Interviewer: What is the target?

Designer: A restriction endonuclease from Pseudomonadota, or possibly one domain of it. The binder, an antibody Fv, sits across helical stretches and neighbouring loops that mix charged, polar and hydrophobic side chains.

Interviewer: The target sequence is MPKKNTNARYRTEAFERQNGRCIYCDAQMWLGGALAQRAFGEAHGIRPRAARAFKATAEHLVPRQNGGRTDRDNIAAACRLCNMRRHRRKWQLTPEQFRAHVQRRLAAGRWR

The starting heavy and light chains are VH: QVQLQESGPGLVAPSQSLSITCTVSGFSLTTYNVNWVRQPPGKGLEWLGMIDYKGSTYYNSALKSRLSISKDNSKSQVFLKMNSLHTDDTARYYCARKRYGNLAYWGQGTTVTVSS VL: DIVLTQSPASLSASVGETVTITCRASGNVGVYLAWYQQKQGKSPQLLVYYAKVLADGVPSRFSGSGSGTQYSLKINSLQPDDFGSYYCQHNYRFPLTFGGGTKLEIK

Predicted complex (target, then binder):
Amino acid sequence: MPKKNTNARYRTEAFERQNGRCIYCDAQMWLGGALAQRAFGEAHGIRPRAARAFKATAEHLVPRQNGGRTDRDNIAAACRLCNMRRHRRKWQLTPEQFRAHVQRRLAAGRWR
Amino acid sequence: QVQLQESGPGLVAPSQSLSITCTVSGFSLTTYNVNWVRQPPGKGLEWLGMIDYKGSTYYNSALKSRLSISKDNSKSQVFLKMNSLHTDDTARYYCARKRYGNLAYWGQGTTVTVSS
Amino acid sequence: DIVLTQSPASLSASVGETVTITCRASGNVGVYLAWYQQKQGKSPQLLVYYAKVLADGVPSRFSGSGSGTQYSLKINSLQPDDFGSYYCQHNYRFPLTFGGGTKLEIK
């Protein structure tokens, strides 16, 4: 029998709890396939390829490399851009520290 | 399977308080938010408020002073209380849960009539 | 608060006709605009989300469009099952609000 995708399930639960907003940048996110991506792009006046940055992803609050597990309390929803940039960093920030970083960059017009 | 079911008093006198219980199954109140919506007879839908998974509440601006939403996570129950009832509070009251950010799961609703 | 203004408030149409219902928002709601169908005596049902994505099981004769503050729902080739009330709703910010509704009647 196919195994349930736990990351996707907990990501979707978090998406609903967060009212569809990224935990770091507060942008509207989307879930679903190519139609949802295209709809997001049109609604926001951006190309579908650019809308990919706003897809909701499973965000490990404590990264796996730091002992974080895939459980409901450790998974939030973050847009693809914020998720990618947090986990690409040389020095890990806590979720709260990273949010503050993102919000400062957004206020300066330098996040997206 | 996600289900929501409302139960309420049916008939309530003006100036009294309304209490409605939403019993949920197929999901946990520690995981999902629950919304309340009402519909007066022959009229449109009106969002009343939401309680989030942490217990924080958000209310319709016009009704905020009279509304209180609470829950009991262990009983899978969400409660709507409205004070100082008027006859125009007569409506069908729904609880609903979101999917992909939209109210996809609705209860059957319960009718509350405010009348002497 | 974001106010959603639907028009028309009521509409009579024949089976096979095409109708369009509009929803104007008092502020930008982005992708978070939904449409609900409600048949008499029943709970509302999600019809369209993200302005134009059909909910599961919704026939392709329904289509949503719009962005910013102007949105519409189009129903091609009306069927008897399509008569009822239609509501737009935004999920952009609290408080959430519904449009006033459009009652679609058979003529």

Numbering is sequential along each chain. How are variants judged?

Designer: Each is compared with the incumbent, the best design so far. Structures and outcomes alike come from computational prediction, with nothing measured.

Interviewer: What does heavy Y100E do?

Designer: Predicted affinity falls sharply. In CDR-H3, heavy Y100 rests against target T12 and L31, and its backbone hydrogen-bonds to target E16. With glutamate, the model cannot place the binder reliably. Losing the ring and putting a negative charge near E16 are both plausible causes.

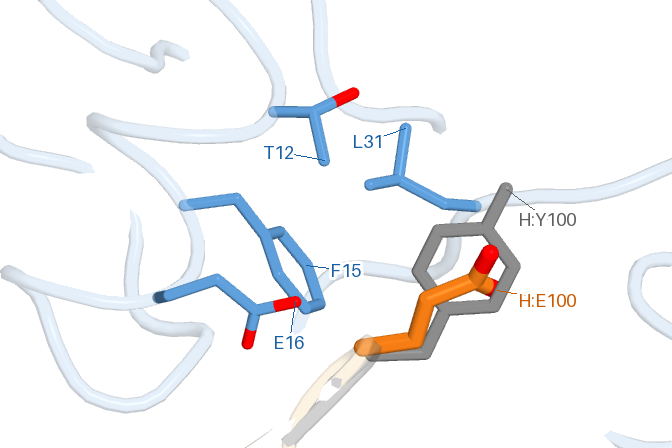
Heavy Y100E laid onto the earlier design's pose near target T12, F15, E16 and L31, with the old side chain gray, the new one orange and target residues blue. These views use one predicted model apiece and draw its polar contacts as dashes; the discussion ignores those that don't recur across predictions.

Interviewer: And light K52L?

Designer: It is predicted to be advantageous, and becomes the incumbent. The CDR-L2 lysine lies against target A39 and E42, forming a salt bridge with the latter. Leucine gives up the bridge but touches both residues and adds target L35. This partly hydrophobic helix face may simply be a poor home for lysine.

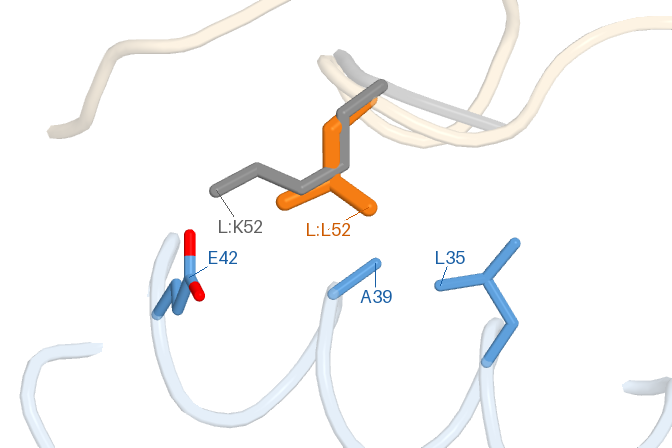
Light K52L beside target L35, A39 and E42.

Interviewer: What about light Y92D, in CDR-L3?

Designer: Predicted affinity is much higher, so the substitution is kept. Tyrosine leans on target R21 and Q28, with a backbone hydrogen bond to R21. Aspartate retains that bond, adds a salt bridge to R21 and hydrogen-bonds to Q28. That polar match probably explains the gain, which comes even though light V31 loses its packing against target Q28 and its contacts with H44.

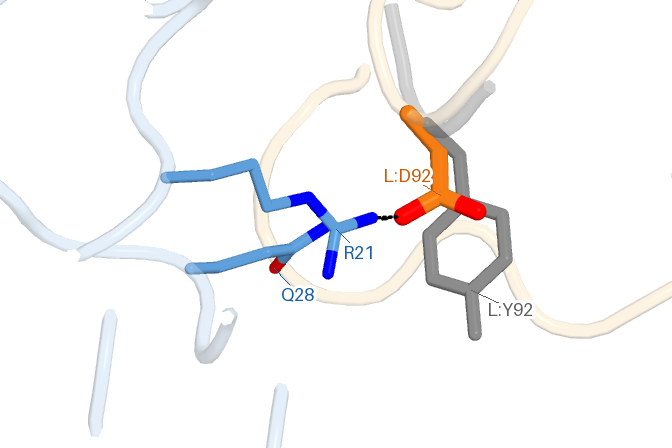
Light Y92D with target R21 and Q28.

Interviewer: How does heavy G101Y fare?

Designer: It is predicted to be severely damaging. The backbone of this CDR-H3 glycine hydrogen-bonds to target E16, and the variant yields no trustworthy binding arrangement. A bulky ring probably crowds that close approach, or the loop needs glycine's flexibility.

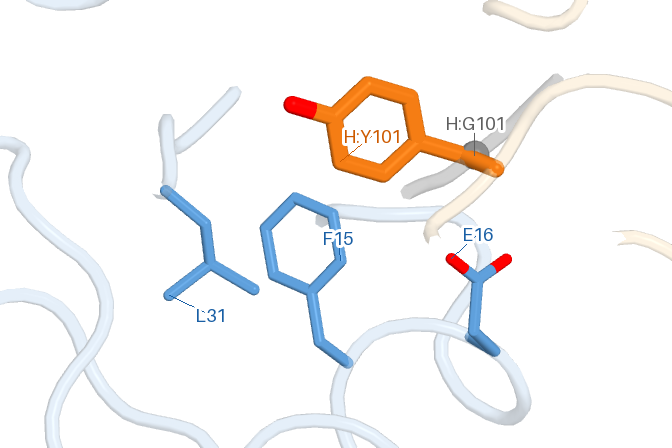
Heavy G101Y near target F15, E16 and L31.

Interviewer: What happens with heavy D52N?

Designer: Predicted affinity holds steady, and the incumbent stays. Neither aspartate nor asparagine at this CDR-H2 position consistently touches the target, which may be why removing the charge matters little.

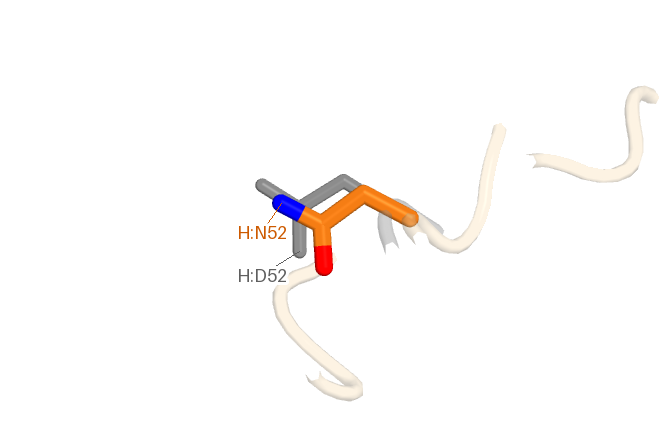
Heavy D52N, with no target residue close enough to draw.

Interviewer: And heavy N102Q?

Designer: It is predicted to be tolerated, without displacing the incumbent. Neither amide at this CDR-H3 position keeps hold of the target, but other contacts shift. Heavy N33 settles against target R17 and heavy K98 hydrogen-bonds to N19, while heavy Y100 leaves target T12 and L31 and light F94 leaves N19. These changes may offset each other.

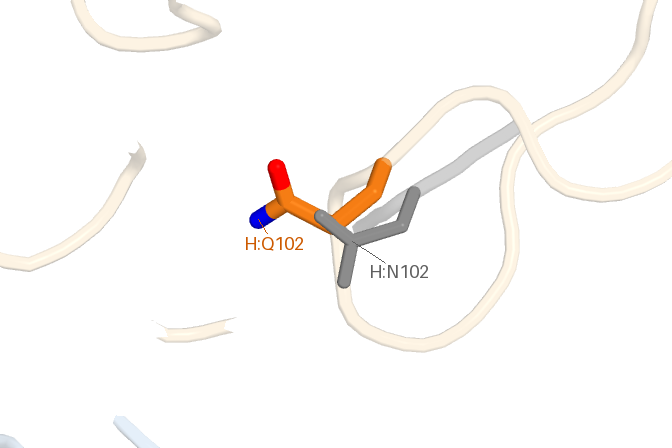
Heavy N102Q, with no target residue within drawing range.

Interviewer: What does light F94L change?

Designer: Little in predicted affinity, so phenylalanine stays. Its ring, in CDR-L3, rests on target N19, whereas leucine makes no lasting contact. That interaction appears dispensable.

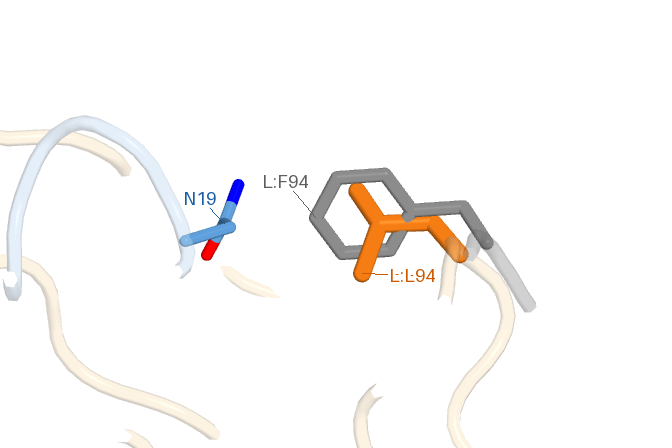
Light F94L next to target N19.

Interviewer: How about light L52T?

Designer: Predicted affinity is about the same, and leucine is retained. Leucine sits against target L35 and A39, while threonine only grazes A39 and E42. This suggests the earlier gain owes more to removing lysine than to leucine's packing.

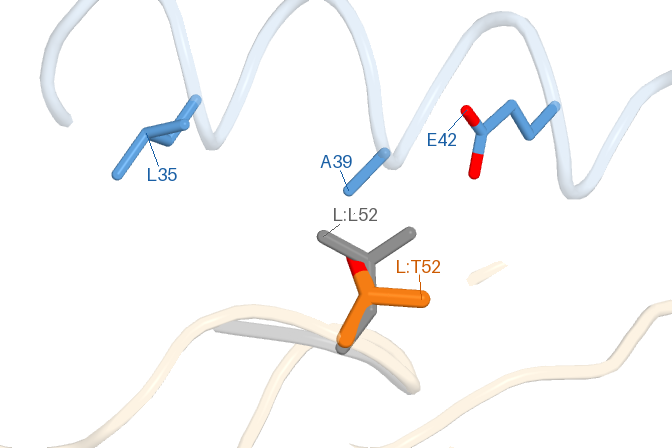
Light L52T facing target L35, A39 and E42.

Interviewer: What about light A51I?

Designer: Predicted affinity rises, making this the incumbent. The CDR-L2 alanine has no consistent target contact, and isoleucine just brushes target A43. Elsewhere, heavy N33 gains a hydrogen bond to the backbone of target E16. The larger side chain may adjust how the binder sits, but the contacts do not clearly explain the gain.

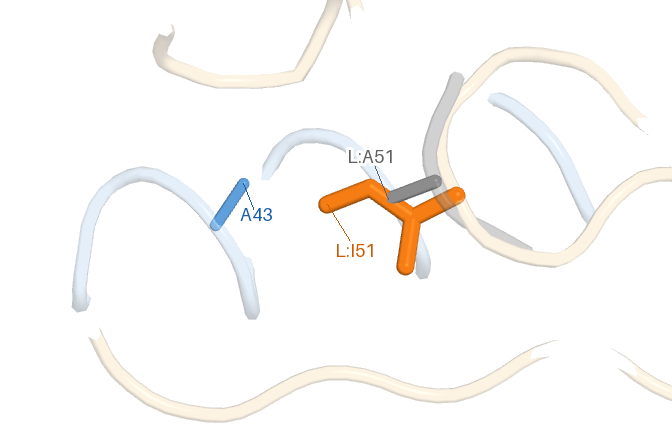
Light A51I near target A43.

Interviewer: And light G30D?

Designer: Predicted affinity is lower, so glycine remains. In CDR-L1 it lies in faint contact with target Q28, A43 and H44, whereas aspartate presses against H44. The added contact does not help, perhaps because the spot is too tight for a charged group or the loop prefers glycine.

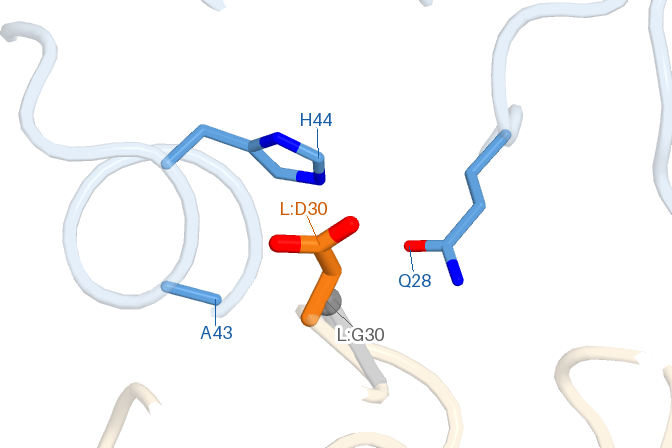
Light G30D among target Q28, A43 and H44.

Interviewer: What comes of light Y32F?

Designer: It is predicted to be tolerated, with no gain over the incumbent. This CDR-L1 tyrosine hydrogen-bonds to the backbone of target G20 and M29. Phenylalanine cannot, but its ring still lies against G20 and Q28. Heavy N33 also loses its bond to target E16, and light F94 its contact with N19. The hydroxyl seems unnecessary.

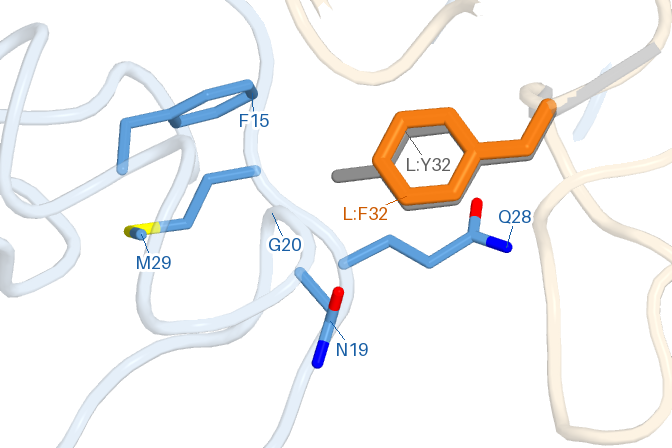
Light Y32F with target F15, N19, G20, Q28 and M29.

Interviewer: How does heavy M50Y compare?

Designer: Predicted affinity is essentially unchanged, and methionine stays. From CDR-H2 it only skims target N19, while tyrosine hydrogen-bonds to it. Heavy K98 also bonds to N19, but heavy N33 lets go of the target E16 backbone, so the exchange may be even.

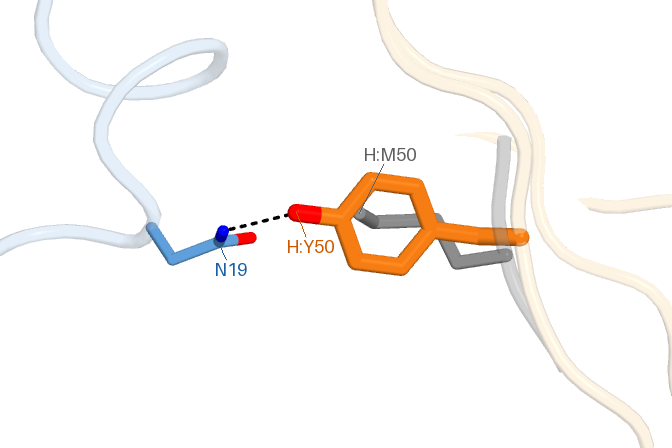
Heavy M50Y beside target N19.

Interviewer: And heavy T31W, in CDR-H1?

Designer: The substitution is predicted to be neutral and is not carried forward. Threonine touches target E13 and makes a backbone hydrogen bond to R17. Tryptophan lacks that bond but spreads over target E13, R17, R72 and D73, and heavy Y32 gains a hydrogen bond to E13. Covering such charged residues may cost as much in displaced water as it earns in packing.

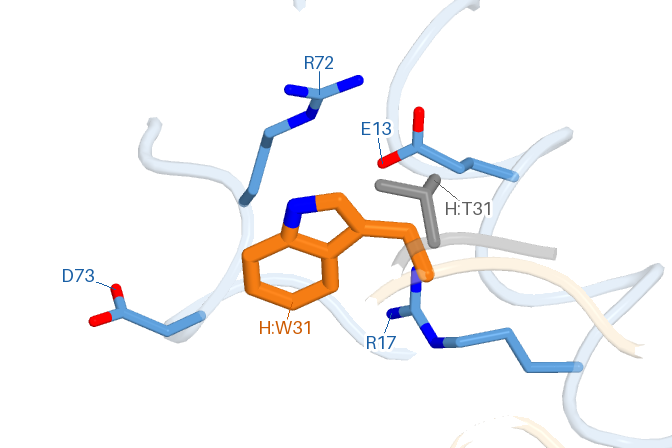
Heavy T31W with target E13, R17, R72 and D73.

Interviewer: What does heavy R99Y do?

Designer: It leaves predicted affinity level, so the incumbent stands. The CDR-H3 arginine makes only glancing contact with target E16, and tyrosine is similarly marginal against T12 and E16, while heavy T31 picks up target R72. The positive charge apparently contributes little.

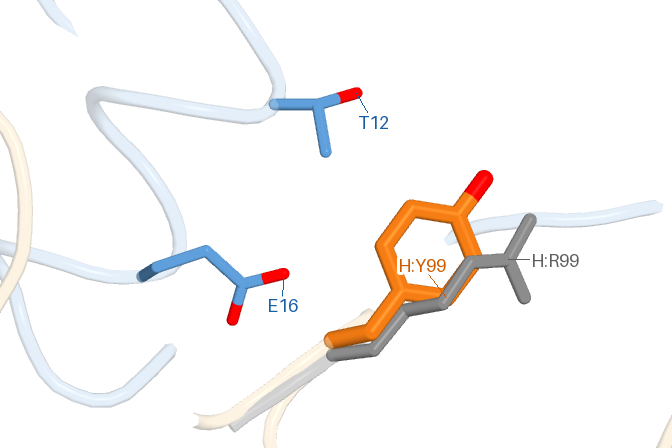
Heavy R99Y near target T12 and E16.

Interviewer: What about light L52S?

Designer: This is predicted to be tolerated, and leucine stays. Serine trades the packing against target L35 and A39 for a slight touch on A39, and heavy T31 loses its backbone bond to target R17. As with threonine, a small uncharged residue seems sufficient.

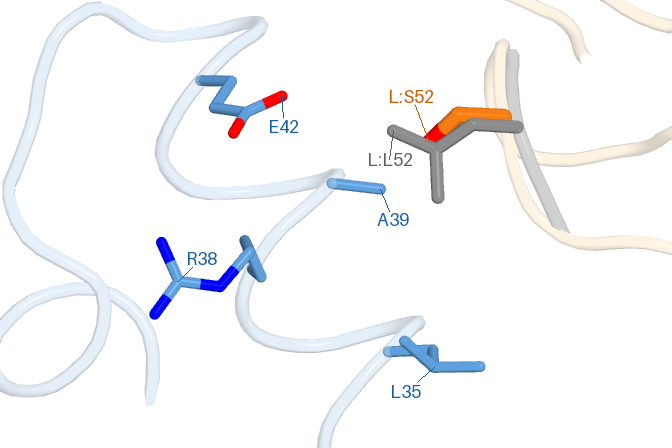
Light L52S with target L35, R38, A39 and E42.

Interviewer: Which design comes out best overall?

Designer: The one with light A51I+K52L+Y92D and the original heavy chain. Its predicted affinity is far higher than the start's, and its interface is modelled with confidence.

Its sequences are VH: QVQLQESGPGLVAPSQSLSITCTVSGFSLTTYNVNWVRQPPGKGLEWLGMIDYKGSTYYNSALKSRLSISKDNSKSQVFLKMNSLHTDDTARYYCARKRYGNLAYWGQGTTVTVSS VL: DIVLTQSPASLSASVGETVTITCRASGNVGVYLAWYQQKQGKSPQLLVYYILVLADGVPSRFSGSGSGTQYSLKINSLQPDDFGSYYCQHNDRFPLTFGGGTKLEIK

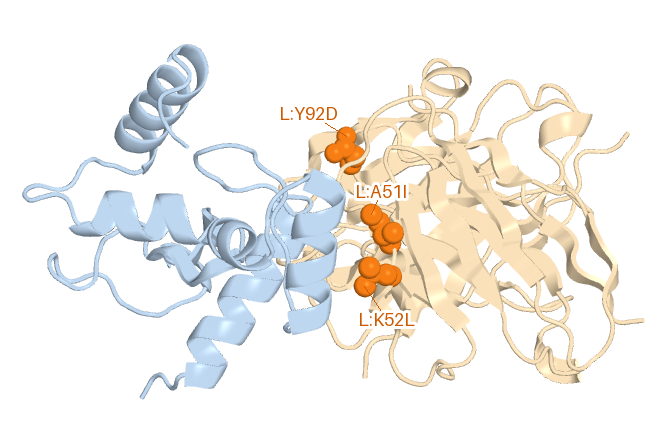
The whole final complex, with the target pale blue, the binder pale orange and side chains that differ from the start as orange spheres.

Interviewer: So what does this target want from a binder?

Designer: The predictions favor aspartate at light 92, meeting target R21 and Q28, and tyrosine and glycine at heavy 100 and 101, whose backbones bond to target E16. They prefer isoleucine over alanine at light 51 and an uncharged residue over lysine at light 52. Either tyrosine or phenylalanine serves at light 32.

Heavy Y32, N33 and Y53 also engage the helix spanning target E13 to R17, while light V29, V31, Y50 and V53 cover the region from target Q28 to A43, though no variant tests those positions.

The predictions argue against glutamate at heavy 100, a bulky ring at heavy 101 and aspartate at light 30. Extra contacts alone, as at heavy 31 and 50, bring no predicted advantage.